# Shaping a minibinder against inosine 5'-monophosphate dehydrogenase

The starting design is a helical minibinder of 85 residues, and modelling finds no reliable way to seat it on its target. That target is inosine 5'-monophosphate dehydrogenase from Symmachiella, possibly a single domain of it. Every structure and binding outcome here is computed, not measured.

Target sequence: MTELPGRLGRLAARDIMTSKLVILRDDEPISTAAATLKEHGITGAPVIDQYNSPIGMLSLSDIIQTVLPEDVETARPAPEVLCGDAAHTWELFEHVADNIETAGDEVVSQRMSRLLVTVADNTPLVEVARVMCDGHWHRVAVVDESGNLCGIVSTMDVLAAMINAADEGS

Starting binder: SNEEAFWKLLYVIQEDENVIKNLSKRLNELPEDATKEDVAEAVKEALKSGKGGSAYKELEKYSEEQVDYFYDFMYDFWKQYIRNR

In silico complex, binder last:
Amino acid sequence: MTELPGRLGRLAARDIMTSKLVILRDDEPISTAAATLKEHGITGAPVIDQYNSPIGMLSLSDIIQTVLPEDVETARPAPEVLCGDAAHTWELFEHVADNIETAGDEVVSQRMSRLLVTVADNTPLVEVARVMCDGHWHRVAVVDESGNLCGIVSTMDVLAAMINAADEGS
Amino acid sequence: SNEEAFWKLLYVIQEDENVIKNLSKRLNELPEDATKEDVAEAVKEALKSGKGGSAYKELEKYSEEQVDYFYDFMYDFWKQYIRNR
């Protein structure tokens, strides 16, 4: 039984996604992209090219690997890097930030994940969760009927939607 | 791996409405100064409310490190989405 009851069964990606997007450009420096993520208190964002086409995702994990590759291999579990707690994540990132200049003039496209996982904006929540679980995707992009990027869904968005629906149904 | 355990545990929560409701109740009842251990206990108790205890049995399959990785996520979730409401 994979079907969620009640209000959860009526929710779609567009209902739970973050629609006020922070978007990165593929040709901007890594340091600029990191500053953008810090400014908005987020741990990752979609990347577009010069034609506004979504072409990838950049996360703090991608940036940390670029700056501290040996630490990544010996890394303890990194829930603070994968989760959206801005204060905890930015403590780690600030430790790394002084070393971003040593990455040289690298741009977002050189470090980003080129595998862009998308769901349609009308995709039911259960299906969004299944896609994320099966592929181990901590974030998925949401596209409208024209294929335009319109939102991002994270694991925390999914869990928050479940909690909110349970509270409303009580 | 830690990632596999994380996704499996998150998935079993999603499959059981009683677990979701109990999780919501227990997380909302926590005091503002609750610790990670308090949140982990609330999550553990919510998993026990699942049909036949199956969600809790899934938790028991994993190592201490794997479960701790999942509890770190749940603590961050509680801080960001429940406590700060």

All mutations are in the binder. Each trial is built on and compared with the current lead, initially the starting design.

## Trial 1: E15K and K21R

E15K and K21R are predicted to diminish binding. The first reverses a charge in helix 1, and the second keeps a positive charge in helix 2. With the binder's placement uncertain before and after, contacts cannot say why.

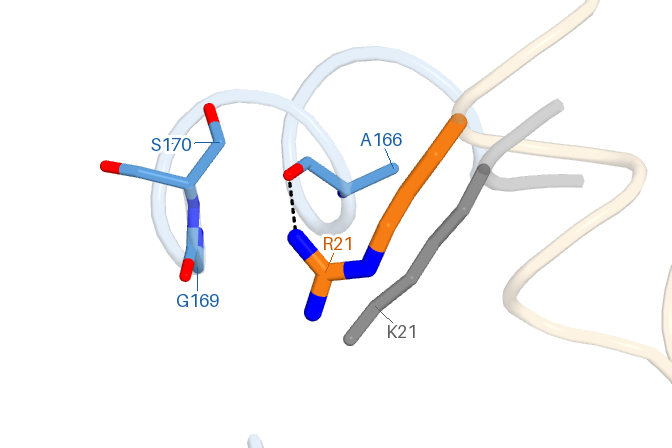
K21R near target A166, G169 and S170, with the old side chain gray, the new one orange and target residues blue. These views use one predicted model apiece and draw its polar contacts as dashes; the text follows the consensus of the predictions, so the two can differ.

## Trial 2: E15D and I82V

Predicted affinity falls with E15D and I82V. They shorten an acid in helix 1 and a hydrophobic side chain in helix 5, and the binder still has no settled position.

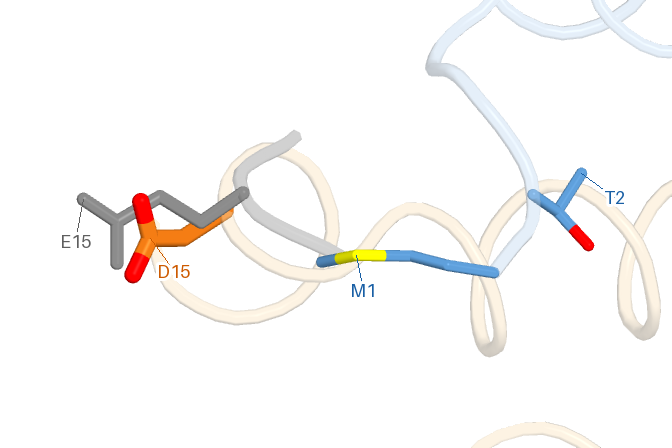
E15D with target M1 and T2.

## Trial 3: K79N and Q80S

K79N and Q80S bring a predicted loss. Both put shorter polar groups on helix 5, and the first removes a positive charge. No dependable interface emerges to explain the result.

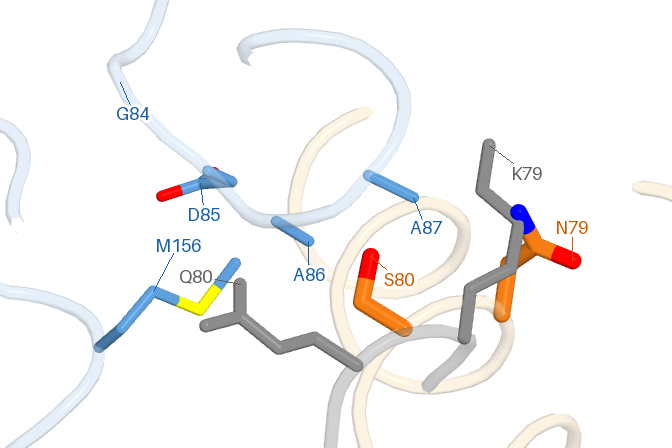
K79N and Q80S with target G84, D85, A86, A87 and M156.

## Trial 4: W7E and N28S

W7E and N28S are expected to hurt. Helix 1 trades a large aromatic ring for an acid, while helix 2 gets a smaller polar residue. Losing hydrophobic surface could matter, but the docking is too uncertain to tell.

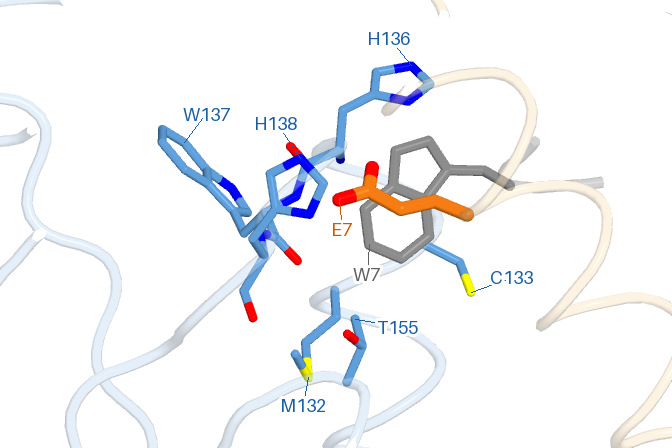
W7E with target M132, C133, H136, W137, H138 and T155.

## Trial 5: E17T and F73L

With E17T and F73L, predicted affinity decreases. Helix 2 loses a charge and helix 5 a ring, and the model again offers no trustworthy contacts.

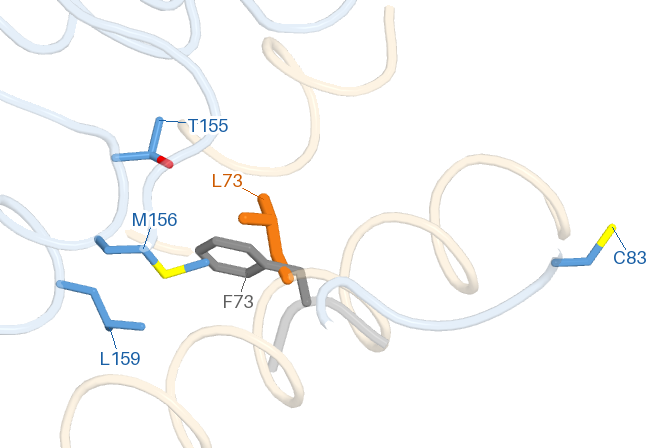
F73L with target C83, T155, M156 and L159.

## Trial 6: D72N and Q80E

D72N and Q80E are predicted to diminish binding. Together they move a negative charge along helix 5, leaving the binder's orientation unresolved.

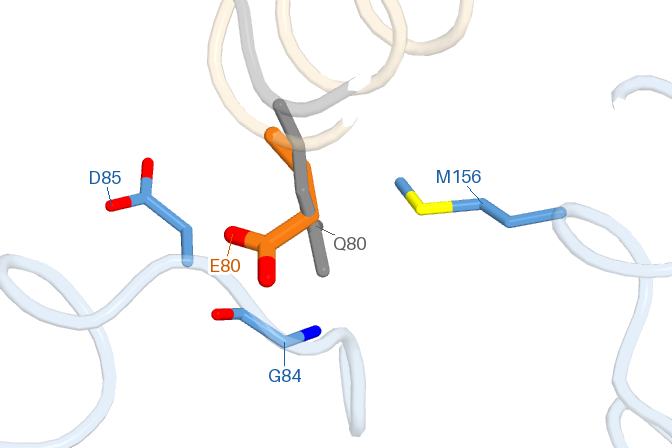
Q80E with target G84, D85 and M156.

## Trial 7: I20L and Y69F

I20L and Y69F give a predicted loss. One shifts a side-chain branch in helix 2, and the other removes a hydroxyl in helix 5. Neither has a reliable target partner, and the starting design remains the current lead.

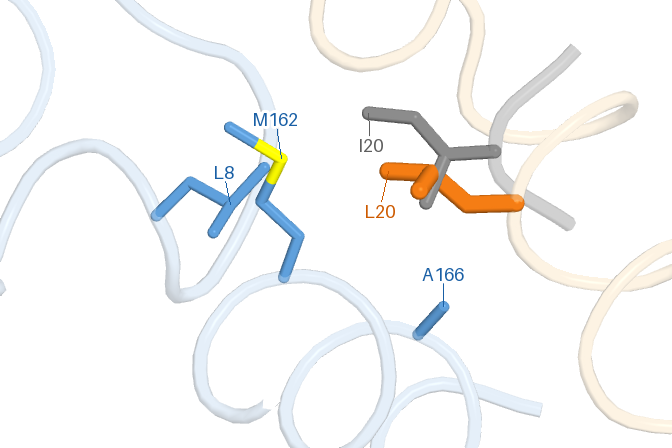
I20L with target L8, M162 and A166.

## Trial 8: E3D and G50S

E3D and G50S are predicted to boost binding greatly, and both are carried forward. The binder now takes a defined position. D3, a shorter acid early in helix 1, lightly brushes target P79, H136 and H138. S50 lies in a loop and makes no lasting contact with the target.

Serine is less flexible than glycine and might steady that loop, while aspartate might suit the nearby histidines. Such sparse contacts do not explain so large a change, and neither mutation can take the credit alone.

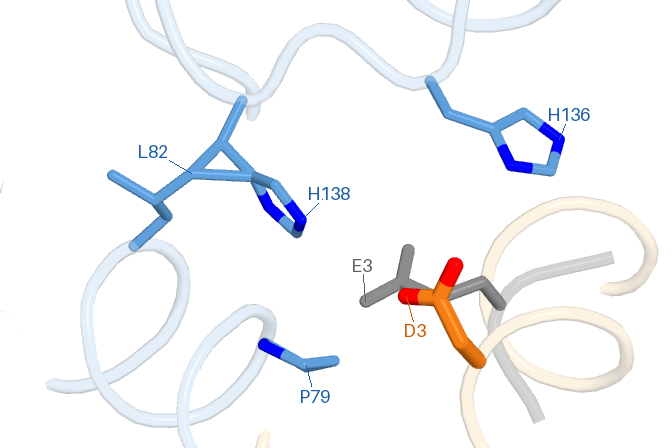
E3D with target P79, L82, H136 and H138.

## Trial 9: E15P and I20L

Predicted affinity falls sharply with E15P and I20L. In helix 1, E15 grazes target M1 and T2, whereas P15 grazes target L4. In helix 2, either residue at position 20 rests against target M162, but binder E17 loses its packing against target P5.

Proline cannot donate a backbone hydrogen bond, so it may distort the end of helix 1 and displace its neighbors. The paired change leaves that unproven.

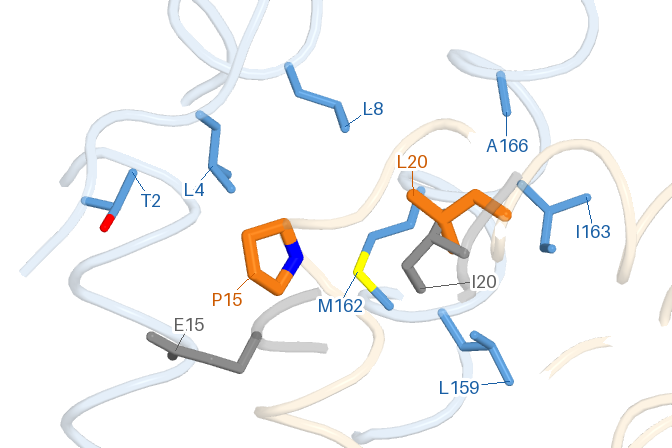
E15P and I20L with target T2, L4, L8, M162 and I163.

## Trial 10: I13W and L23F

I13W and L23F bring a large predicted loss. In the current lead, I13 in helix 1 just reaches target L159, and L23 in helix 2 sits against target I163. With both enlarged to aromatics, the binder no longer docks reliably. The rings may crowd the interface or the binder's own core.

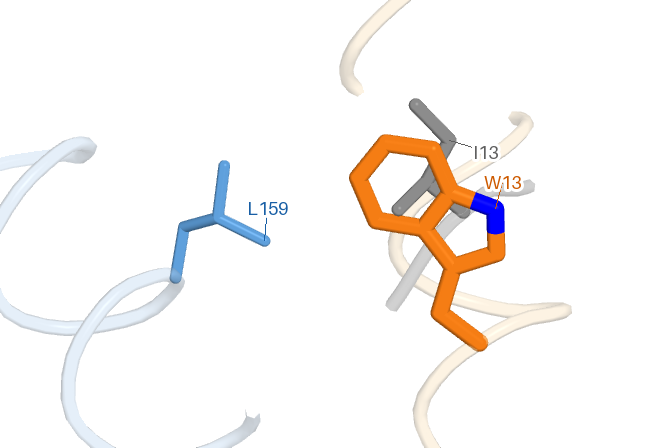
I13W with target L159.

## Trial 11: W7F and Q14M

Predicted affinity rises with W7F and Q14M, both in helix 1, and this design becomes the current lead. F7 keeps the target partners of W7: M132, C133, T155 and the loop residues H136, W137 and H138. The smaller ring evidently suffices to span this patch.

Q14 lies against target M1 and M162, while M14 lies against target A129 and M162. A flexible, nonpolar side chain plausibly suits these hydrophobic partners better than an amide does, though the gain belongs to the pair.

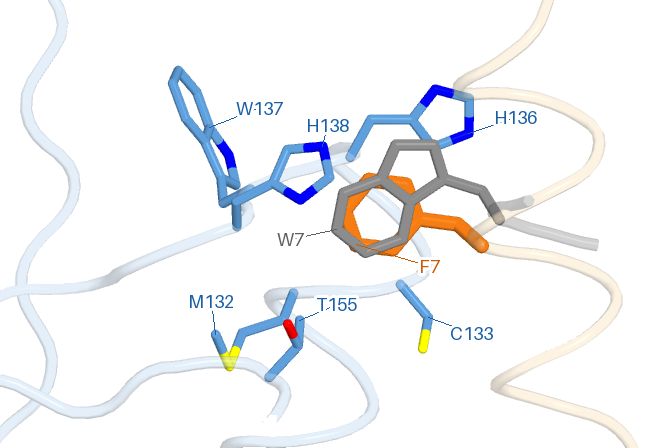
W7F with target M132, C133, H136, W137, H138 and T155.

## Trial 12: F7Y and L10I

F7Y and L10I, both in helix 1, are expected to hurt badly. Y7 forms hydrogen bonds to target H138 and to the backbone of W137 and H138, but gives up the packing F7 has with W137 and T155. I10 meets target T155 just as L10 does, and binder F73 loses contact with target L159.

A buried hydroxyl must shed its water, and satisfying it may pull the ring from its best position. New hydrogen bonds need not repay those costs.

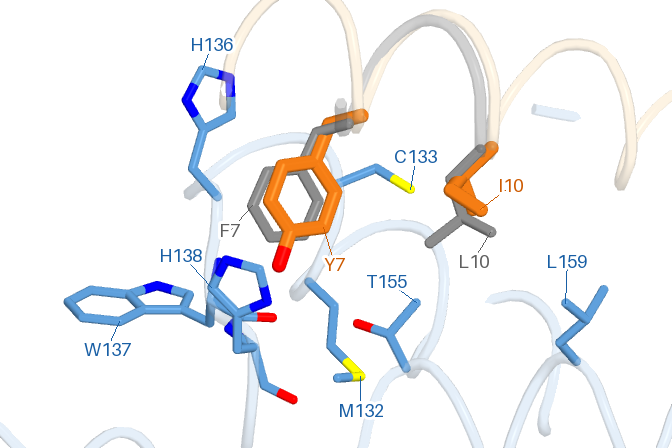
F7Y and L10I with target M132, C133, H136, W137, H138, T155 and L159.

## Trial 13: F7Y and N28H

Combining F7Y with N28H produces a predicted loss. Y7 again leaves target T155, this time hydrogen bonding to H138 and to the backbone of H136 and H138. In helix 2, N28 skims target D167, and H28 skims I163 as well. Binder M14 shifts from target A129 to V158 and L159. With so little contact at position 28, tyrosine seems the likelier cause.

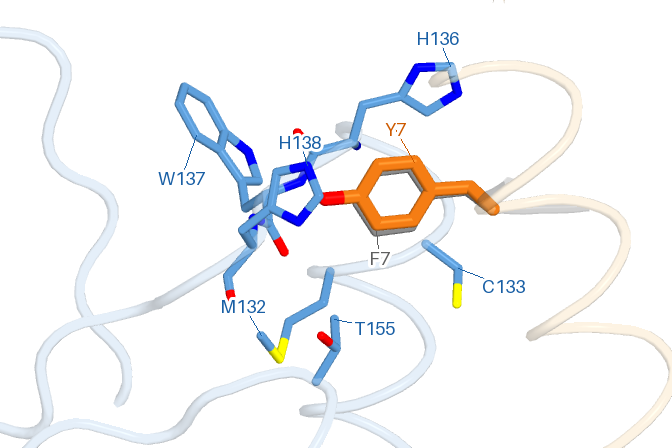
F7Y with target M132, C133, H136, W137, H138 and T155.

## Trial 14: F7Y and D76I

Predicted affinity decreases steeply with F7Y and D76I. Binder Y7 and M14 rearrange as in the previous trial. In helix 5, D76 only grazes target M156, while I76 nestles against it, a sensible hydrophobic match that does not rescue the design.

Y7 loses target T155 and accompanies a predicted loss with each partner mutation. That casts suspicion on the hydroxyl, although F7Y is never tested alone.

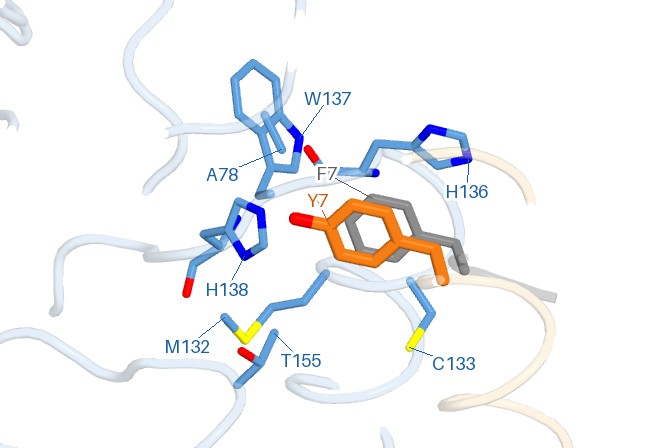
F7Y with target A78, M132, C133, H136, W137, H138 and T155.

## Trial 15: D3K and Y81M

D3K and Y81M are predicted to diminish binding. In the current lead, D3 hydrogen bonds to target H138, whereas K3 merely brushes H136 and H138. Lysine's charged amine cannot accept a hydrogen bond as aspartate can.

At the other end, in helix 5, Y81 lies against target M156 and A160 and hydrogen bonds to D157. M81 keeps no steady contact. Either change could account for the result.

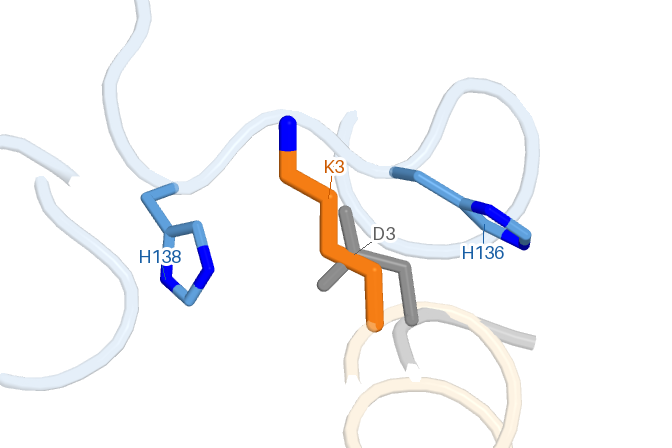
D3K with target H136 and H138.

## Trial 16: I20L and S24L

I20L and S24L, both in helix 2, leave predicted affinity essentially unchanged, so neither is kept. L20 retains target M162 and I163 and adds A166. L24 keeps target I163 but replaces serine's hydrogen bond to D167 with simple packing.

Binder L10, M14 and K21 also gain contact with target L159, V158 and A166, respectively. The extra packing may only offset the lost hydrogen bond.

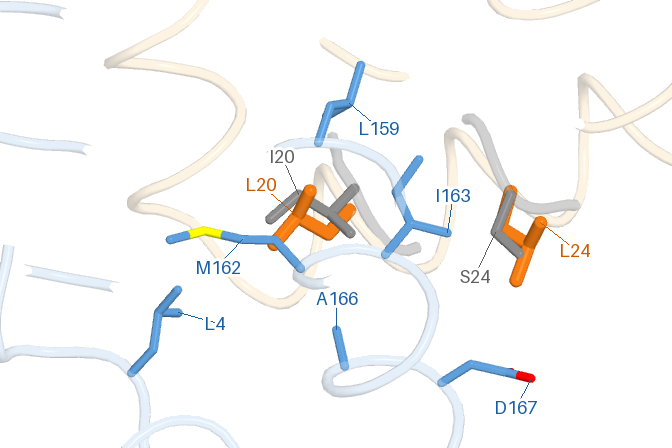
I20L and S24L with target L159, M162, I163, A166 and D167.

## Trial 17: F6L and L10V

F6L and L10V, both in helix 1, make little difference to predicted binding, and the current lead stays. F6 presses against target H138 and T155, while L6 only skims H138. L10 rests on target T155, while V10 lightly touches C133 and T155.

Binder F73 loses target L159, and binder M14 moves from target A129 to V158 and L159. That shift may compensate, but the contacts do not clearly explain why smaller side chains are tolerated.

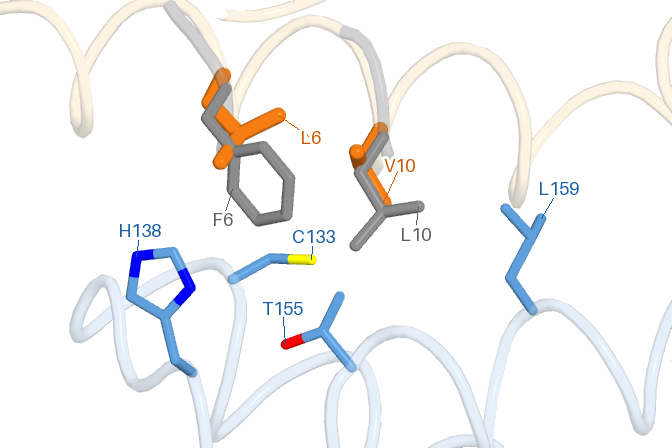
F6L and L10V with target C133, H138, T155 and L159.

## The resulting design

The best design comes from trial 11 and carries E3D, W7F, Q14M and G50S. It has a confidently modelled interface and a large predicted gain over the start.

Final binder: SNDEAFFKLLYVIMEDENVIKNLSKRLNELPEDATKEDVAEAVKEALKSSKGGSAYKELEKYSEEQVDYFYDFMYDFWKQYIRNR

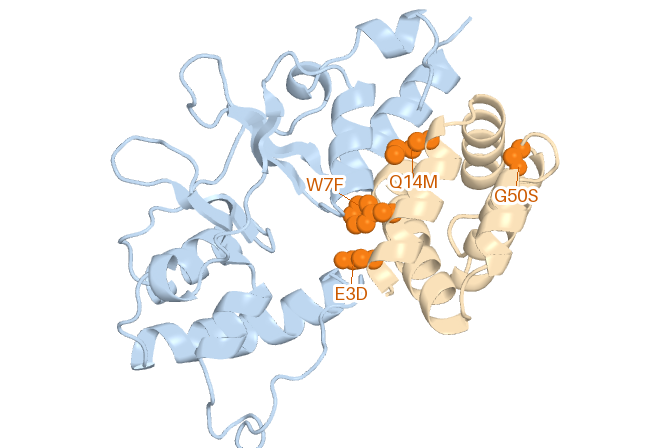
The final complex, with the target pale blue, the binder pale orange and side chains that differ from the start as orange spheres.

## What this target wants from a binder

The predictions favor a hydrophobic center with polar contacts at its edges. On binder helix 1, they favor phenylalanine at position 7, against target M132, C133, T155 and the H136 to H138 loop. Methionine at 14 suits target A129 and M162, and aspartate at 3 hydrogen bonds to target H138. Binder E4, F6, L10 and Y11 add packing, with smaller hydrophobic residues tolerated together at 6 and 10.

Target M156, L159, A160, M162 and I163 form a nonpolar helical face. The binder covers it with aliphatic I20 and L23 from helix 2, and with F73, M74, F77 and Y81 from helix 5. Around it, binder Y81 hydrogen bonds to target D157, and binder S24 to target D167. Binder R85 adds a hydrogen bond to target N164 and a salt bridge to D167. Several of these positions are never varied, so their roles rest on the modelled structure alone.

The predictions disfavor tyrosine at binder position 7, proline at 15, bulky aromatics at 13 and 23, and lysine at 3 combined with methionine at 81. Each warning comes from paired mutations, so individual blame remains an inference. Added contacts or hydrogen bonds do not by themselves ensure higher predicted affinity.